# Design review: a three-helix minibinder against a bacterial TIR protein

The target is a TIR protein from Candidatus Collierbacteria, and the sequence used here may be only one domain of it. TIR domains are widespread signalling modules, found in bacteria as well as in animals and plants.

Target sequence: MTNSGLILRNATSALHGKKVVNLRVAFVVAEFDRDVSDQLIWLFRENGIKCWTERDILPGSNHFGAIRRAYKEADFILVFLSKASVARSGEYQKYINLAIDASDEMPEGGIKLIPICLEQCEVPFSLQKFYSVAATQPDALLRLVLAWAKEWQRRHGADDWPDVVYQSVWE

The binder is a 79-residue minibinder built from three helices.

Starting design: MREKLKKLISKATKKAKKAFKKVRKEHPDDEDAFLEAFSDVLSEVVEENEVSEEEKPIILAGLALRVFSIFFNYYERNR

The site on the target is mostly helical. One helix offers Ser4 to His16, with Leu6, Ile7, Leu8 and Leu15 among its oily residues and Arg9 as a charged one. A second runs from Val36 to Asn47 and includes Leu40, Trp42, Leu43 and Phe44. A third brings Leu141 and Leu142, and the loop before it, Ala135 to Pro138, forms one edge. In the starting design, binder helix 3 does most of the work: Ile58, Leu60, Ala64, Leu65 and Phe68 all face the target. Helix 2 adds Leu35, Phe38 and Leu42, and helix 1 adds Arg2 against Trp42.

Nothing described here has been made or assayed; the structures and the effects on binding are all computed. Each round below starts from the best design so far, called the parent.

## 1. Ala64Arg with Phe72Leu

Both swaps are on binder helix 3. Ala64 rests against the target's Leu141, while Phe72 has no steady contact with the target. Small alanine becomes long, charged arginine, and an aromatic ring becomes a smaller leucine.

The pair is predicted to be strongly deleterious, and the parent stays as it was. The model offers no trustworthy pose, so new contacts cannot be read. A bulky charge facing Leu141 is a likely problem, but the two swaps are not separated.

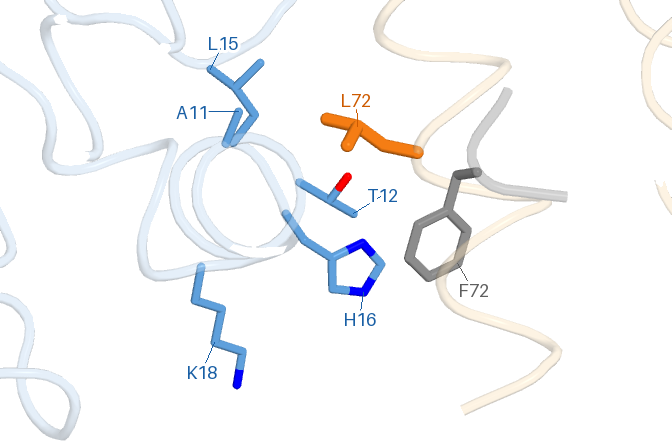
Close-up of Phe72Leu, with the old side chain in gray, the new one in orange, and target residues including Thr12, Leu15 and His16 in blue. Throughout, dashed lines are the polar contacts of just the one model drawn; the description keeps to bonds found in a majority of the models.

## 2. Ile58Thr with Phe72Tyr

Ile58, on helix 3, touches the target's Gln39 and Leu40. Phe72, further along the same helix, still lacks a steady partner. The swaps put a hydroxyl at each position.

Computed binding stays about level, so the pair is not adopted. Thr58 hydrogen-bonds to Gln39 but no longer reaches Leu40, and Tyr72 now touches Thr12. The pose shifts, and binder Glu31 gains a hydrogen bond to the backbone of Gly5. Perhaps the polar gains offset the lost oily contact.

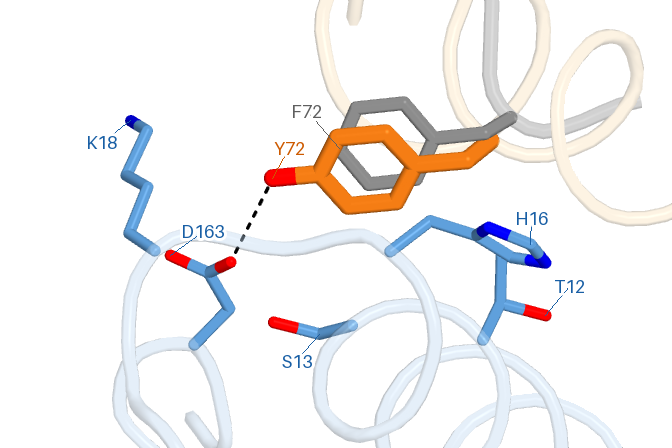
Close-up of Phe72Tyr near target residues Thr12, Ser13 and His16.

## 3. Ile9Lys

Ile9 sits on binder helix 1 and has no steady contact with the target. The swap trades an oily side chain for a long, positively charged one.

It is computed to be favorable, and Ile9Lys is carried into the new parent. Lys9 itself gains no steady target contact. The changes lie elsewhere as the pose shifts: binder Glu31 now meets Ser4 and Leu8, and binder Leu65 reaches Leu15. Those contacts accompany the gain, but they do not show how lysine at position 9 produces it.

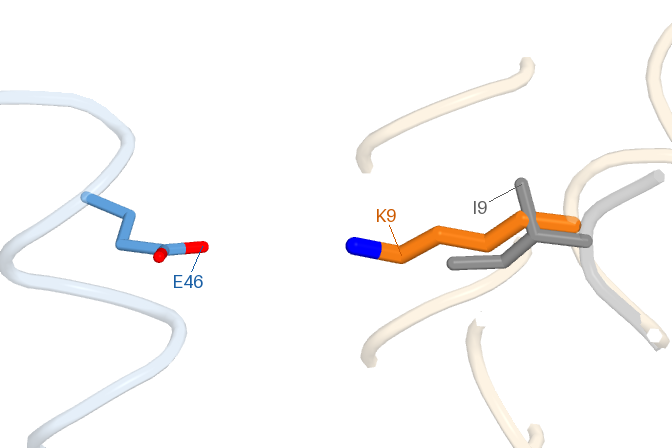
Close-up of Ile9Lys, with target residue Glu46 drawn.

## 4. Ile58Val with Ala64Pro

In the parent, Ile58 touches the target's Val36, Gln39 and Leu40, and Ala64 again lies on Leu141. Valine is a slightly shorter version of isoleucine. Proline is a different matter in chemical terms, because it lacks the backbone hydrogen that helices use.

This pair is predicted to bind far more weakly, and the parent is kept. No reliable pose emerges for either new residue. Proline within helix 3 probably disturbs the helix that carries most of the interface, although the round does not test it apart from valine.

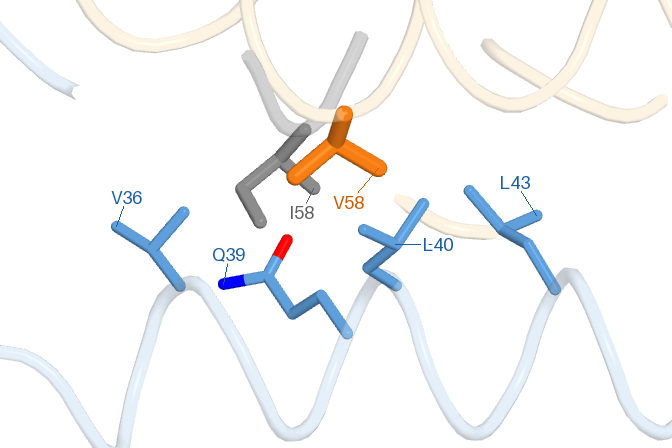
Close-up of Ile58Val near target residues Val36, Gln39, Leu40 and Leu43.

## 5. Leu42Phe with Ser43Ala

These neighbours are on binder helix 2, and both touch the target's Pro138. The first swap enlarges an oily side chain into an aromatic one; the second removes a hydroxyl.

Computed binding goes down sharply, and neither swap is kept. With no dependable pose, there are no new contacts to interpret. Phenylalanine may be too large beside Pro138, but the loss of the serine hydroxyl could also contribute.

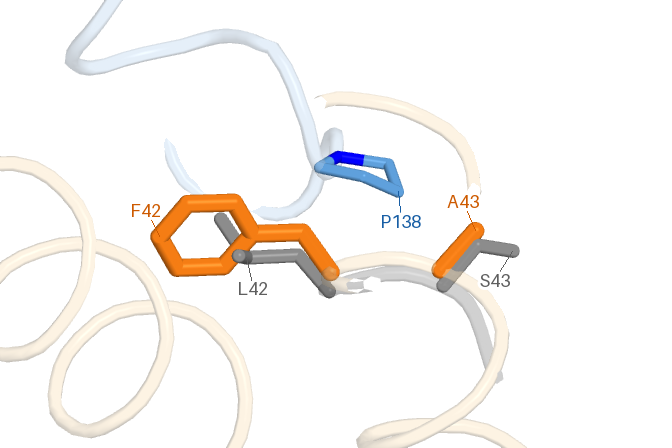
Close-up of Leu42Phe and Ser43Ala beside target residue Pro138, with the variant laid onto the earlier design's pose.

## 6. Leu65Phe with Phe68Val

Both positions are on helix 3 and central to the interface. Leu65 touches the target's Leu15, Leu43, Asn47 and Leu141; Phe68 touches Leu15, Leu141, Leu142 and Val145. In effect, the aromatic ring moves from position 68 to position 65.

The pair is predicted to be beneficial, and both swaps enter the parent. Phe65 keeps all of leucine's contacts and adds Phe44 and Ile49. Val68 has a smaller footprint, on Thr12 and Leu15, while binder Phe72 picks up Ser13. The larger oily surface at 65 plausibly helps, though the credit belongs to the pair.

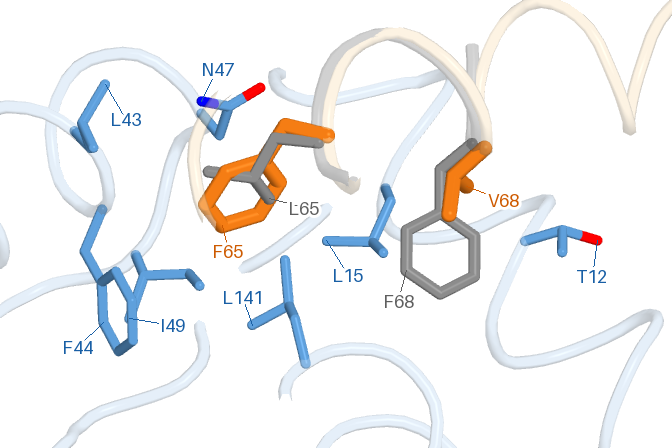
Close-up of Leu65Phe and Phe68Val among target residues Leu15, Leu43, Phe44 and Leu141.

## 7. Leu42Ala

Leu42, on helix 2, still touches the target's Pro138. This swap shortens it to a single methyl group and changes nothing else.

Computed binding goes down, and leucine stays. Ala42 still touches Pro138, but the pose shifts. Binder Glu31 gives up its hydrogen bonds to Thr2, Ser4 and the backbone of Gly5 and rests on Leu146 instead, while binder Phe38 gains Asp139. Alanine's smaller oily surface is a likely part of the cost.

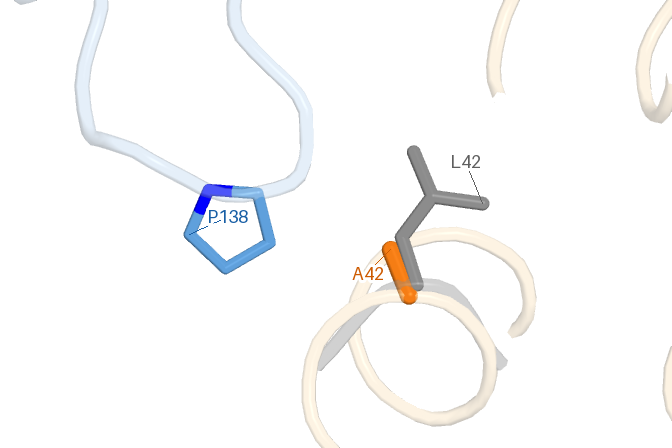
Close-up of Leu42Ala at target residue Pro138.

## 8. Phe65Asn with Glu76Ala

Phe65 sits among the target's Leu15, Leu43, Phe44, Asn47, Ile49 and Leu141. Glu76, near the end of helix 3, lies against the target's Arg9. One swap replaces a ring with a short polar amide; the other removes a negative charge.

Together they are computed to be highly unfavorable, and the parent is unchanged. Asn65 keeps only Leu43. Ala76 still touches Arg9, but without a charge to match it, and binder Arg2 loses Trp42. A polar side chain suits such an oily pocket poorly, which probably accounts for some of the fall; the share due to position 76 is unknown.

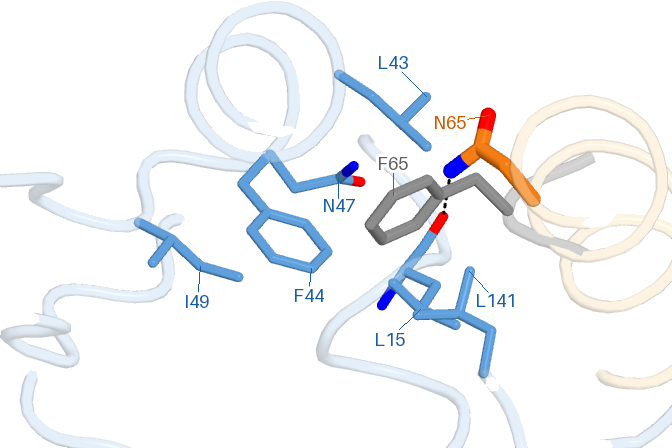
Close-up of Phe65Asn, with target residues including Leu15, Leu43, Phe44 and Leu141.

## 9. Glu31Ala with Phe65Tyr

Glu31, on helix 2, hydrogen-bonds to the target's Thr2 and Ser4 and to the backbone of Gly5. Phe65 fills the same pocket as before. The pair removes a charged, hydrogen-bonding side chain and adds a hydroxyl to the ring.

The double variant is predicted to bind much more weakly, and it is dropped. Ala31 makes only slight contact with Leu8, and Tyr65 is left with Leu15 and Asn47. Binder Phe72 also loses Ser13. Both the lost hydrogen bonds and the added polarity at 65 could matter, and this round cannot divide the blame.

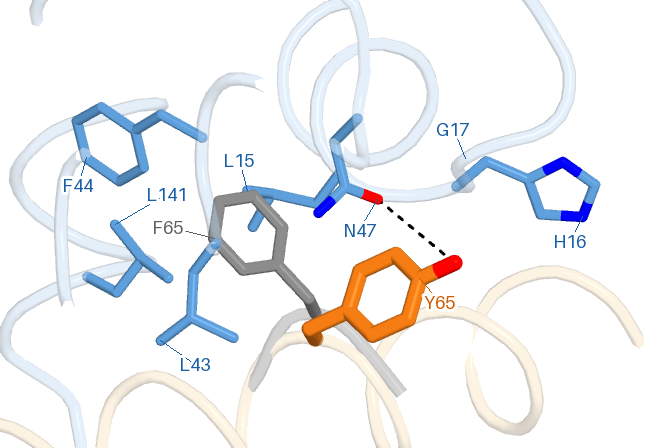
Close-up of Phe65Tyr near target residues Leu15, Leu43, Phe44 and Asn47.

## 10. Met1Ser with Phe65His

Met1, in the loop at the start of the binder, makes only slight contact with the target's Gln39. Phe65 is once more the main contact residue. The swaps introduce a small polar side chain and a polar ring.

Computed binding goes down, and both original residues remain. Ser1 has no steady contact. His65 touches Leu43 and hydrogen-bonds to Glu46, but the rest of phenylalanine's contacts are gone. Binder Arg2, Ile58 and Phe72 each lose a contact too. One new hydrogen bond seemingly does not repay the lost oily packing, with the caveat that Met1 changed as well.

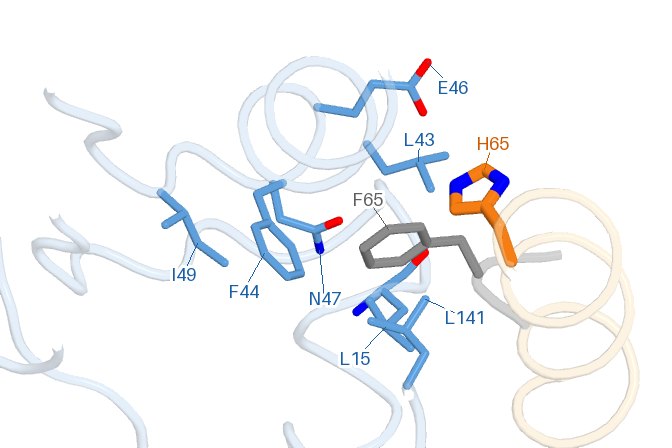
Close-up of Phe65His, with target residues including Leu15, Leu43, Glu46 and Asn47.

## 11. Ile58Met

Ile58 touches the target's Val36, Gln39 and Leu40. Methionine is also oily, but longer and more flexible, and here it is tested alone.

The swap is predicted to be deleterious, so isoleucine stays. Met58 keeps Gln39 and reaches Trp42 and Leu43, but leaves Val36 and Leu40. Elsewhere, binder Leu35 loses Leu142 and Phe72 loses Ser13. Methionine's flexibility may make it a poorer fit than the compact, branched isoleucine.

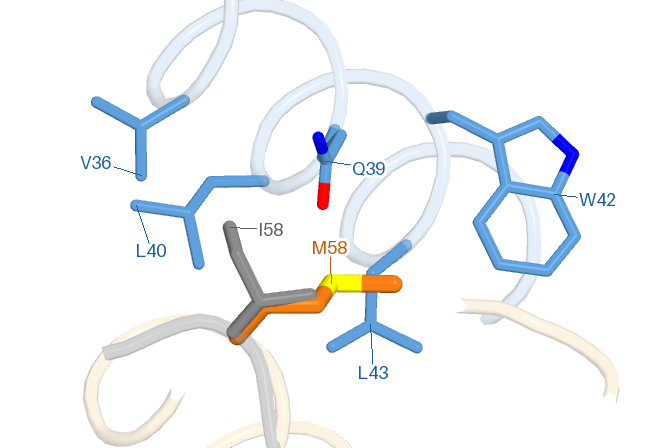
Close-up of Ile58Met near target residues Val36, Gln39, Leu40, Trp42 and Leu43.

## 12. Ile58Val with Ala61Phe

Ile58 has the same three partners as in the previous round. Ala61, one turn further along helix 3, only grazes the target's Leu40, Leu43 and Leu141. The first swap trims a side chain, and the second adds a large aromatic one.

The pair is computed to be favorable, and both swaps join the parent. Val58 holds Gln39 and Leu40. Phe61 now touches Leu40, Phe44, Ala135, Ala140 and Leu141. Binder Glu31 exchanges its earlier hydrogen bonds for contact with Leu6 and a salt bridge with Arg9, and Met1 meets Gln39. The new oily surface at 61 is the likeliest source of the gain, though valine's part is not isolated.

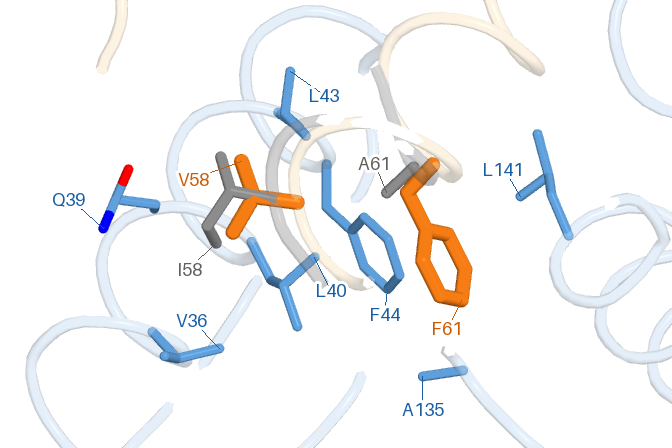
Close-up of Ile58Val and Ala61Phe among target residues Gln39, Leu40, Phe44, Ala135 and Leu141.

## 13. Leu60Asp with Asn73His

Leu60, on helix 3, lies against the target's Thr136 and Gln137 in the loop. Asn73 has no steady target contact. The swaps place a negative charge at 60 and a ring at 73.

A large drop in computed binding follows, and the parent stands. The pose is different: Asp60 makes only slight contact with Leu141, and His73 remains without a partner. Replacing an oily contact residue with a charged one is the probable main fault, but the swaps were made together.

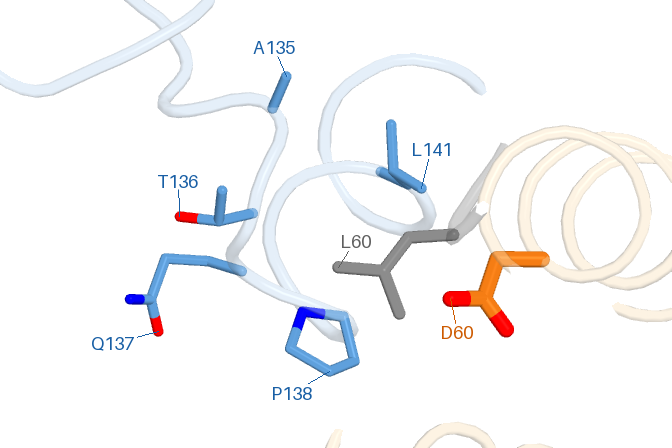
Close-up of Leu60Asp near target residues Thr136, Gln137 and Pro138.

## 14. Leu63Phe

Leu63 is on helix 3 but has no steady contact with the target. The swap makes it larger and aromatic.

It is predicted to be strongly deleterious and is not kept. Phe63 touches nothing steadily on the target either. Binder Leu60 gains Pro138, while Glu31 loses Leu6 and Leu35 loses Ile7. These modest changes do not explain so large a fall.

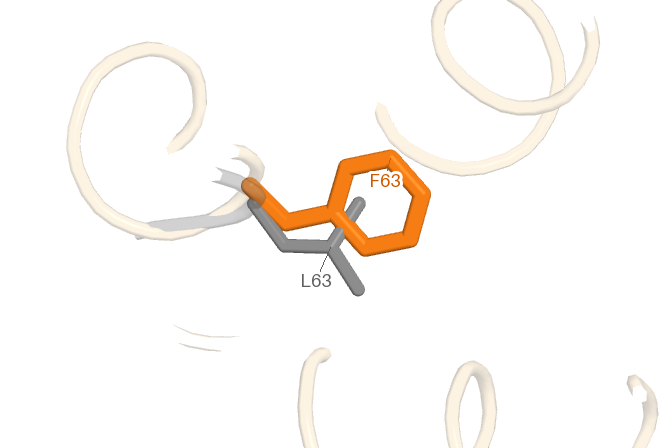
Close-up of Leu63Phe, where no target residue is close enough to be drawn.

## 15. Leu42Phe

Leu42 again touches the target's Pro138. This is the phenylalanine swap from round 5, now without the change at Ser43 and in a later parent.

The variant is predicted to bind far more weakly, and leucine is retained. Phe42 touches both Pro138 and Leu142, so it gains a direct contact. However, the pose shifts, and binder Glu31 loses Leu6 and its salt bridge with Arg9, while Asp32 loses its hydrogen bond to the backbone of Gly5. The ring's extra bulk may be what disturbs the neighbouring contacts.

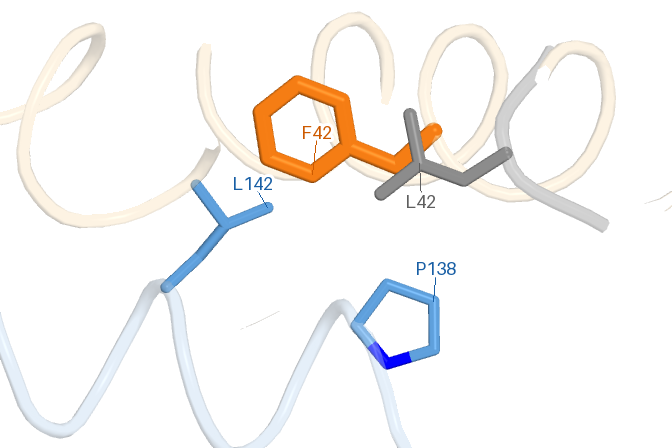
Close-up of Leu42Phe near target residues Pro138 and Leu142.

## 16. Phe38Leu

Phe38, on helix 2, touches the target's Leu8 and Leu142. Leucine keeps the oily character but gives up the ring and some size.

Computed binding goes down, and phenylalanine stays. Leu38 has no steady target contact. Binder Leu35 gains Leu8, Leu60 gains Pro138 and Phe65 gains Ile49, yet the Glu31 and Asp32 contacts with Leu6, Arg9 and Gly5 disappear. Leucine is probably too small to replace the ring here.

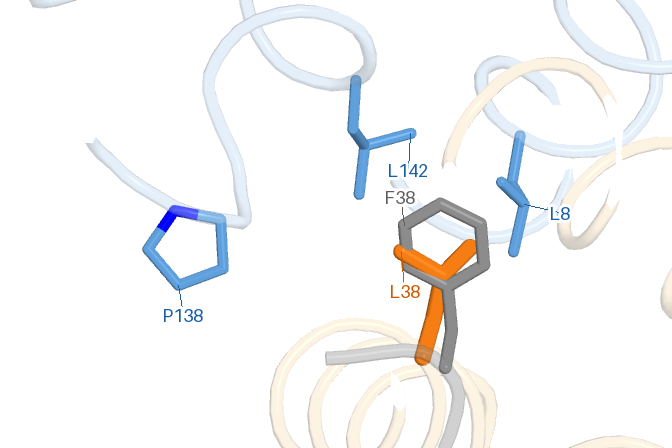
Close-up of Phe38Leu near target residues Leu8, Pro138 and Leu142.

## 17. Leu60Gln

Leu60 lies against the target's Thr136 and Gln137. The swap gives it a polar but uncharged side chain, with no second change alongside.

It is computed to be highly unfavorable, and the parent is kept. Gln60 finds no steady contact, the pose shifts, and the same Glu31 and Asp32 contacts are lost. Even without a charge, polarity seems to suit this position poorly.

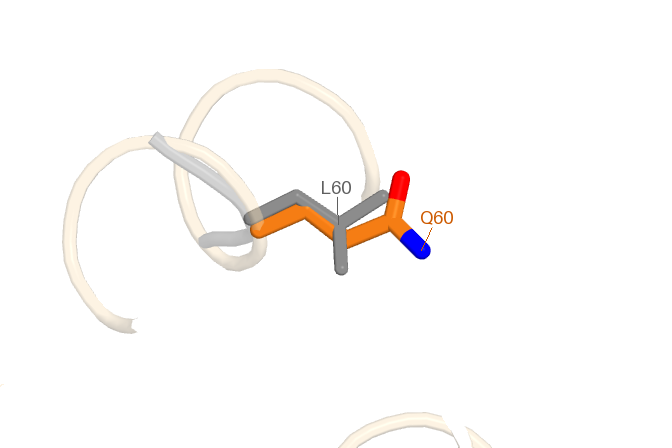
Close-up of Leu60Gln, with the old binder laid onto the new pose and no target residue close enough to be drawn.

## 18. Leu42Lys

Leu42 has its usual partner, the target's Pro138. Lysine is longer and carries a positive charge.

Computed binding falls by a large margin, and leucine remains. Lys42 still touches Pro138 and hydrogen-bonds to its backbone. Meanwhile, binder Glu31 loses Leu6, Asp32 loses the backbone of Gly5, and Leu35 loses Gly5. The added hydrogen bond apparently does not make up for placing a charge at an oily contact.

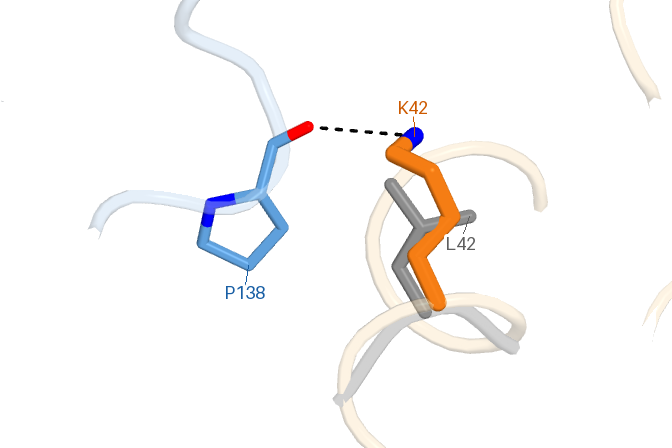
Close-up of Leu42Lys at target residue Pro138.

## The best design and what this target wants

The best design is the parent from round 12. It carries Ile9Lys, Ile58Val, Ala61Phe, Leu65Phe and Phe68Val, and its predicted binding is far better than that of the starting design.

Final design: MREKLKKLKSKATKKAKKAFKKVRKEHPDDEDAFLEAFSDVLSEVVEENEVSEEEKPVILFGLAFRVVSIFFNYYERNR

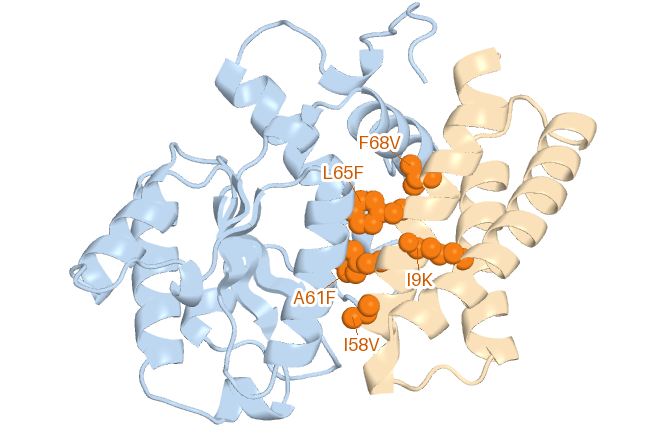
The whole final complex, with the target in pale blue, the binder in pale orange, and the side chains that differ from the start shown as orange spheres.

The predictions favor an oily face on binder helix 3. Position 65 appears to want phenylalanine, among the target's Leu15, Phe44, Asn47 and Leu141: asparagine, tyrosine and histidine all came out worse, though each arrived with another swap. Phenylalanine at 61 looks useful across Leu40, Phe44 and Leu141, but was tried only with Ile58Val. Position 58 favors a compact, branched oily residue; methionine alone was worse, while threonine, tested in a pair, was neutral.

Position 60 should stay leucine, since glutamine alone was much worse and aspartate did no better in a pair. At 42, leucine's size and character both seem to matter against Pro138: alanine, phenylalanine and lysine each lost on their own. Position 38 favors phenylalanine over leucine against Leu8 and Leu142.

Around this oily core, acidic residues suit the target's first helix. In the final model, Glu31 and Glu76 form salt bridges with Arg9, and Asp32 hydrogen-bonds to the backbone of Gly5. Binder Arg79 lies close to Arg9 with the same charge, which makes it a reasonable position to vary next.

What to avoid, on these predictions, is polarity or charge at 42 and 60, and probably at 65. Arginine or proline at 64 is also a poor bet, though neither was tested alone. Positions without target contacts still need care: Ile9Lys helped and Leu63Phe hurt, and the contacts explain neither.